Q: The target is a DUF3303 domain-containing protein: MLFMIIERFRSGDAAPVYARFRSQGRLAPEGLKYISSWVSEDMSHCYQLMEADKTELLDEWMSNWKDLVDFEVVPVVTSAEASARAGKEEEKQCPQGSATE

The starting antibody Fv is: VH: EVQLVESGGGLVQPGGSLRLSCAASGFTINNFIMNWVRQAPGKGLEWVGEIIRVPHFNTTHYAESVKGRFTISRDDSKNSLYLQMNSLKTEDTAVYYCARRGEGNKKKEKKKKKKNPWGQGTTVTVSS VL: DIVMTQTPLSLSVTPGQPASISCKSSQSLVNIDGITLLNWVLQKPGQSPQRLIYEASNRSSGVPDRFSGSGSGTDFTLKISRVEAEDVGVYYCMQFLTPWTFGQGTKLEIK

The two are predicted to dock like this:
């Protein structure tokens, strides 16, 4: 399962995050996979794509950082999967072709 | 099992170049600051450099003795760390280790004790 | 750079006797989270370094309980309550508050 994690640095500054990372690493449990991240141009937010089989792994990871970072978790799918779902919804809407009513 | 395996060491002439590799298994290198450490024959441990990847700070730092000559890189898809060594000097002769710092999940009372794994090392000899 | 000073640099111990190694840092190793960023590492003859003690006082997995670490701030001690033949090697303290620095090492030998 894919998640977009929206992170806001509480101090407006990532320096405390860097300091903790230096001493302890990402503090991500095994099974939680970091894929990629992007930082807003004003440096106030991070948009981080992660993968996990269980949402408990996200909760565990975030618990190590909640004093420095505000989190929003958005479940996401790939564009290919979104397109496939839209195609299936069109088939559902028209499967019988009966317009009598 | 956490494991680090260095390779690429050898004999090289002064002024030459050599590329070391470190393959990691049992953990994701992207979750840690990764380090190179060396040990000259009969001497103590000496830090060579580090590579850090966090959203705001994607950077490397080096010991003064190797700045401008050595470059650390990583390939996250291969879970591997590299050390490119250029303009080698006889004083660069050493066993080179890769090592990580920090642990993932930290729960003191109920978790296994933290580990700080080191590789087995690869030998670089710089000699005429 | 944070300077790490070990004493003694060499130790010769009769089996079954205690050993003690001191490590002093040029500045406090306590980080903003209150964690002491000091490890003890053992390099046995012909082997790579292995972590013994992390964060000043915690034994790594598989390390016998005869090893103990103590201290905080700038003064640290590694103790071995009863030295055994397998304990020979070079012991290093190291800090990781900043880019890593190591003590000079303490060579432990059996009398």

Where do they meet?

A: The site covers the target's helical stretch from A14 to Q24, the loop from G25 to P29, and nearby strand residues such as F9, Y34 and V39. Numbering is sequential along each chain. All structures and binding effects here are computed estimates that await experimental confirmation.

Q: Heavy-chain G104 grazes target L27. How would you classify G104W?

A: Neutral, by prediction. Tryptophan lies against target L27, A28 and P29, but the added contact brings no clear gain. The parent sequence, meaning the best so far, stays unchanged.

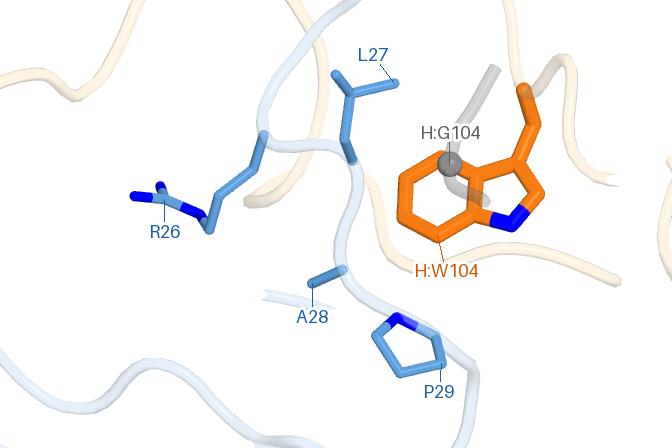
Heavy-chain G104W is shown near target R26 to P29, with the old side chain gray, the new one orange and target residues blue. Each close-up shows one of several predicted models, with close polar atoms joined by dashes; a bond that most other predictions lack is treated as absent in the text.

Q: Light-chain D33 forms a salt bridge with target R20, close to the like-charged D67. Is D33T bad news?

A: Yes, predicted binding suffers badly, and the mutant cannot be placed reliably. Losing the charge that pairs with R20 probably outweighs any relief near D67.

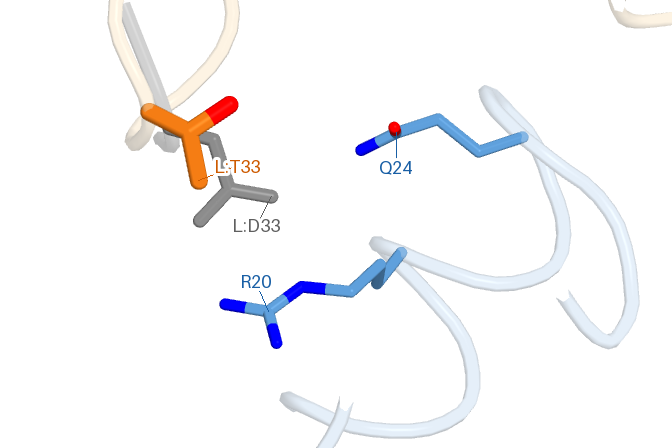
Light-chain D33T is overlaid on the parent's pose beside target R20 and Q24.

Q: Heavy-chain N105 hydrogen-bonds to target E60. Might N105Y bind more poorly?

A: No, binding is expected to be similar. Tyrosine keeps that bond and reaches target L27, A28 and P29, but covering this patch again seems to add little.

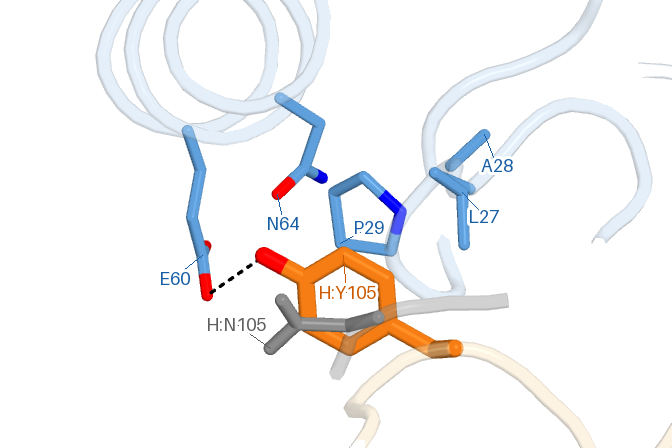
Heavy-chain N105Y is shown with target L27, A28, P29 and E60.

Q: Heavy-chain H56 sits against target F9, A14, V39 and M43. Where does H56P fall?

A: It is predicted to enhance affinity and joins the parent sequence. Proline touches the same residues, so the contacts alone don't explain the gain. Its nonpolar ring may suit this hydrophobic pocket better, or it may stiffen CDR-H2.

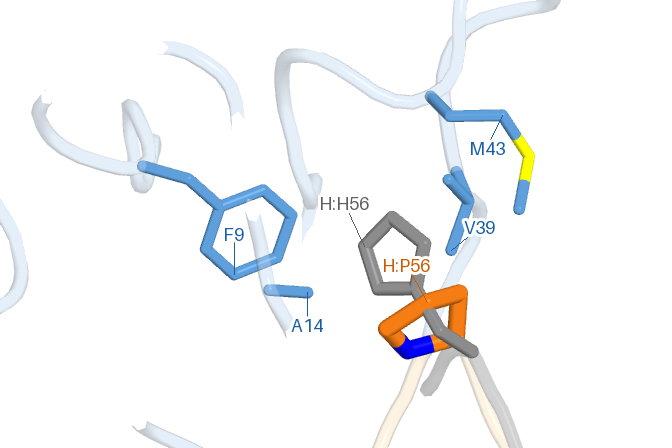
Heavy-chain H56P is shown among target F9, A14, V39 and M43.

Q: In that parent sequence, heavy-chain K106 makes a salt bridge with target E60. Does K106Y hurt?

A: No, the modelled effect is neutral, and lysine stays. Tyrosine trades the salt bridge for contact with target L27, A28 and P29, apparently an even exchange.

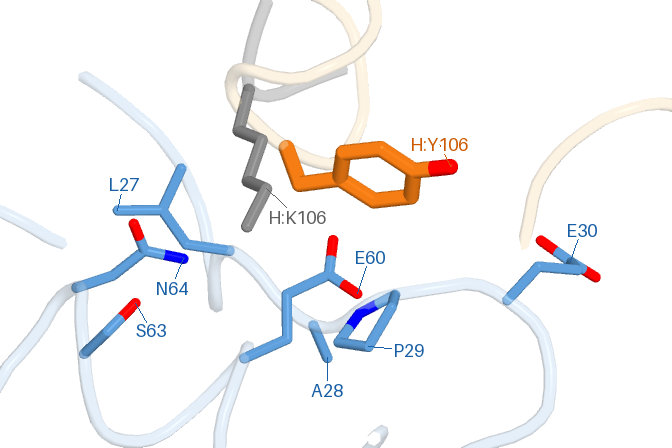
Heavy-chain K106Y is shown near target L27 to E30 and E60.

Q: Heavy-chain N31 rests against target R26 and hydrogen-bonds to it, including backbone to backbone. Might N31E weaken binding?

A: Yes, far poorer binding is expected, with no dependable bound arrangement. An acid beside arginine looks attractive, but the longer glutamate may disrupt the close hydrogen-bonding geometry.

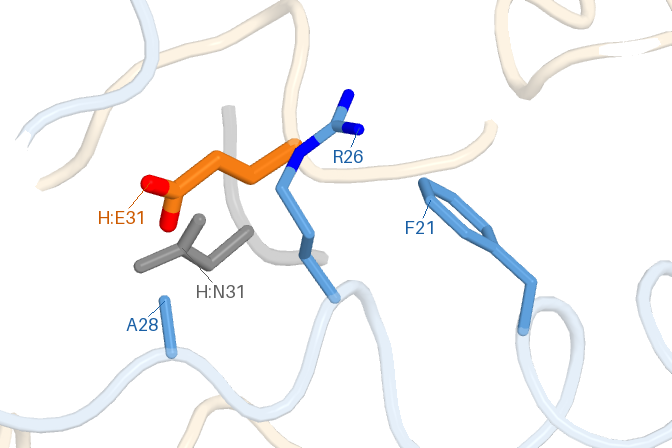
Heavy-chain N31E is shown with target F21, R26 and A28.

Q: Heavy-chain I52 touches target Y18 and F21. Is I52M enhancing, reducing or neutral?

A: Neutral in the predictions, so isoleucine remains. Methionine keeps Y18 but loses F21, suggesting some latitude in hydrophobic shape here.

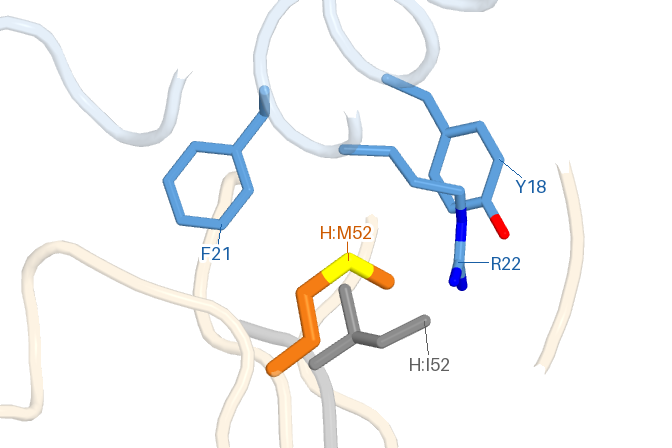
Heavy-chain I52M is shown beside target Y18, F21 and R22.

Q: Heavy-chain E50 forms a salt bridge with target R22. Is E50W trouble?

A: Yes, computed binding drops sharply, and the mutant's placement is uncertain. Tryptophan removes the charge partner for R22, and its bulk may also crowd the site.

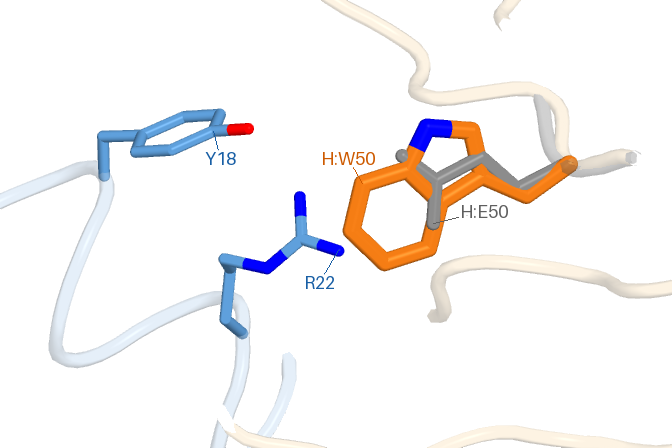
Heavy-chain E50W is overlaid on the parent's pose near target Y18 and R22.

Q: Heavy-chain R53 has a backbone hydrogen bond to target R26 and leans on Y34. Should we expect R53N to bind less well?

A: No, it is predicted to bind better, and it joins H56P in the parent sequence. Asparagine keeps those contacts and adds a hydrogen bond to target Y34, while heavy-chain V54 reaches target Y18. A shorter, uncharged side chain may settle more easily near the positive R26.

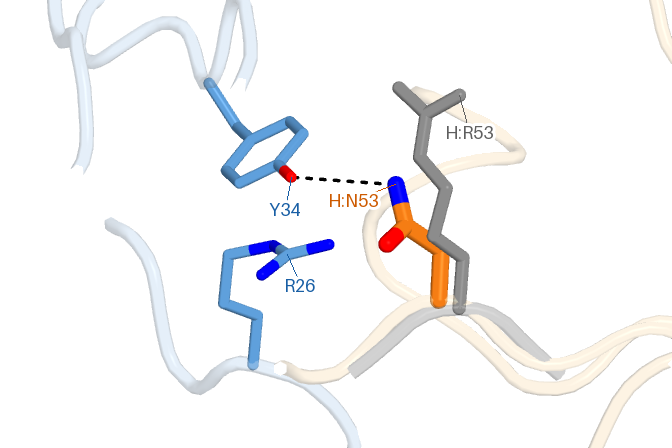
Heavy-chain R53N is shown with target R26 and Y34.

Q: Heavy-chain N31 still touches and hydrogen-bonds to target R26. How does N31E rate in this new background?

A: Strongly affinity-reducing, by prediction, again without a trustworthy bound structure. The change at heavy-chain 53 does not appear to make glutamate easier to accommodate.

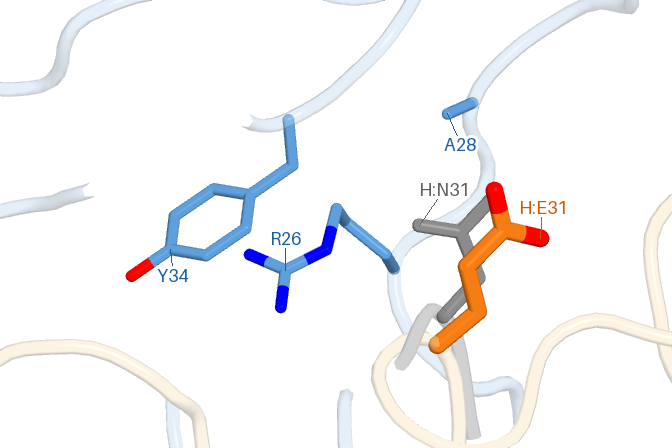
Heavy-chain N31E is shown near target R26, A28 and Y34.

Q: Heavy-chain P55 lies against target S37 and C46. Is P55G bad for binding?

A: No, predicted binding holds about level, and proline stays. Glycine only skims target F9, S37, V39 and C46, so the ring's contacts may contribute little.

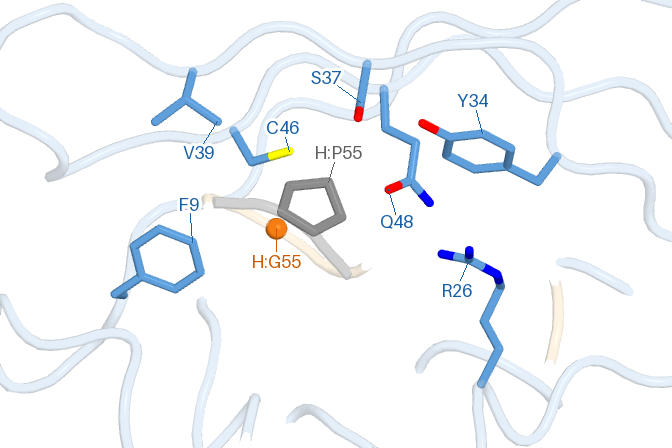
Heavy-chain P55G is shown with target F9, S37, V39 and C46.

Q: Heavy-chain R101 hydrogen-bonds to the backbone of target S23 and touches S23 and Q24. Might R101S bind more poorly?

A: No, better binding is expected, and the change enters the parent sequence. Serine itself only brushes target R22. Elsewhere, heavy-chain F32 meets target G25, heavy-chain E103 makes a backbone-to-backbone hydrogen bond with target S23, and heavy-chain K108 forms a salt bridge with target E60. Removing the bulky arginine plausibly lets the surrounding loops seat better.

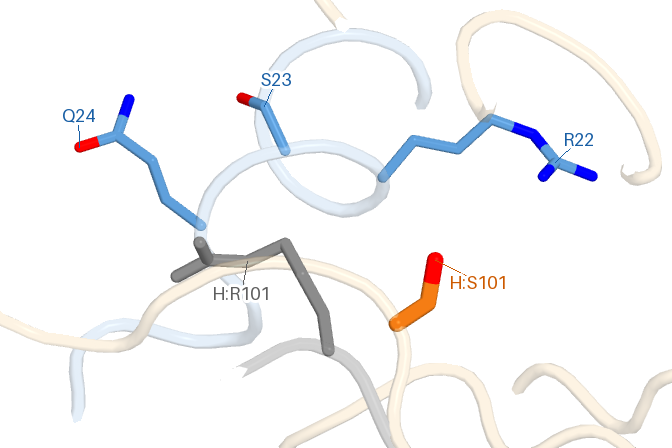
Heavy-chain R101S is shown beside target R22, S23 and Q24.

Q: With that serine in place, heavy-chain P55 still contacts target S37 and C46. How would you classify P55G now?

A: Neutral again in the predictions, and it is not kept. Glycine makes only glancing contact with target S37, V39 and C46, which again suggests a tolerant position.

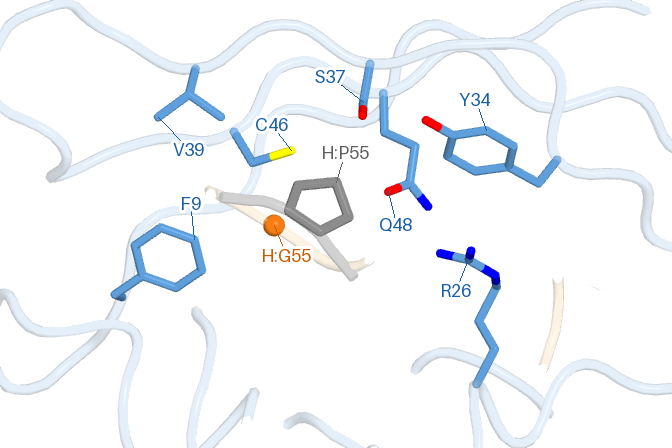
Heavy-chain P55G is shown near target S37, V39 and C46.

Q: Heavy-chain I33 nestles against target F21 and R22. Is I33W bad news?

A: Yes, modelled binding suffers greatly. Tryptophan keeps those neighbours, touches target Y18 and hydrogen-bonds to its backbone. However, CDR-H2 contacts shift: heavy-chain I52 loses target Y18, heavy-chain P55 trades target C46 for Q48, and heavy-chain P56 trades target A14 for C46. Although heavy-chain T59 gains a hydrogen bond to target Y18, the large ring probably pushes that loop out of its preferred fit.

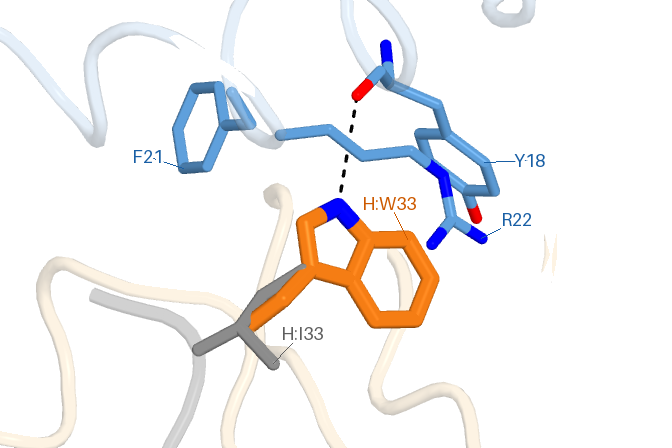
Heavy-chain I33W is shown with target Y18, F21 and R22.

Q: Light-chain D33 still pairs with target R20, near D67. Might D33E weaken binding?

A: No, similar binding is expected, so aspartate stays. Glutamate keeps the salt bridge and lies along R20, still close to D67. Heavy-chain G104 gains a backbone hydrogen bond with target Q24, while light-chain N31 and I35 lose their respective contacts with target S23 and Q24. Set beside D33T, this suggests that charge matters more than length.

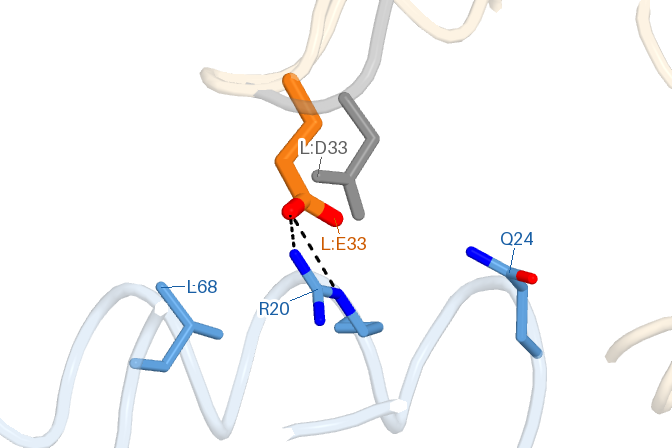
Light-chain D33E is shown near target R20, Q24 and L68.

Q: Which sequence comes out best overall?

A: The one carrying heavy-chain R53N, H56P and R101S, which has a confidently modelled interface and is predicted to bind far better than the start: VH: EVQLVESGGGLVQPGGSLRLSCAASGFTINNFIMNWVRQAPGKGLEWVGEIINVPPFNTTHYAESVKGRFTISRDDSKNSLYLQMNSLKTEDTAVYYCARSGEGNKKKEKKKKKKNPWGQGTTVTVSS VL: DIVMTQTPLSLSVTPGQPASISCKSSQSLVNIDGITLLNWVLQKPGQSPQRLIYEASNRSSGVPDRFSGSGSGTDFTLKISRVEAEDVGVYYCMQFLTPWTFGQGTKLEIK

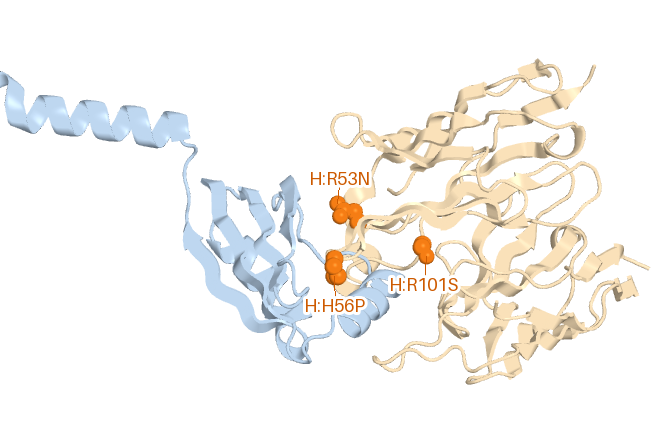
The final complex is shown with the target pale blue, the binder pale orange and the changed side chains as orange spheres.

Q: What does this target want from a binder?

A: The predictions favor acidic partners for its helix arginines: heavy-chain E50 for target R22, and aspartate or glutamate at light-chain 33 for target R20. Around target R26 and Y34, they favor short, neutral asparagines at heavy-chain 31 and 53. The hydrophobic surfaces suit moderately sized nonpolar residues, with isoleucine at heavy-chain 33, isoleucine or methionine at 52, and proline at 56. A small serine is preferred over arginine at heavy-chain 101.

They argue against removing either acid, placing glutamate at heavy-chain 31, or putting tryptophan at heavy-chain 33. Aromatics at heavy-chain 104 to 106 add contact with target L27 to P29 but bring no predicted gain in binding.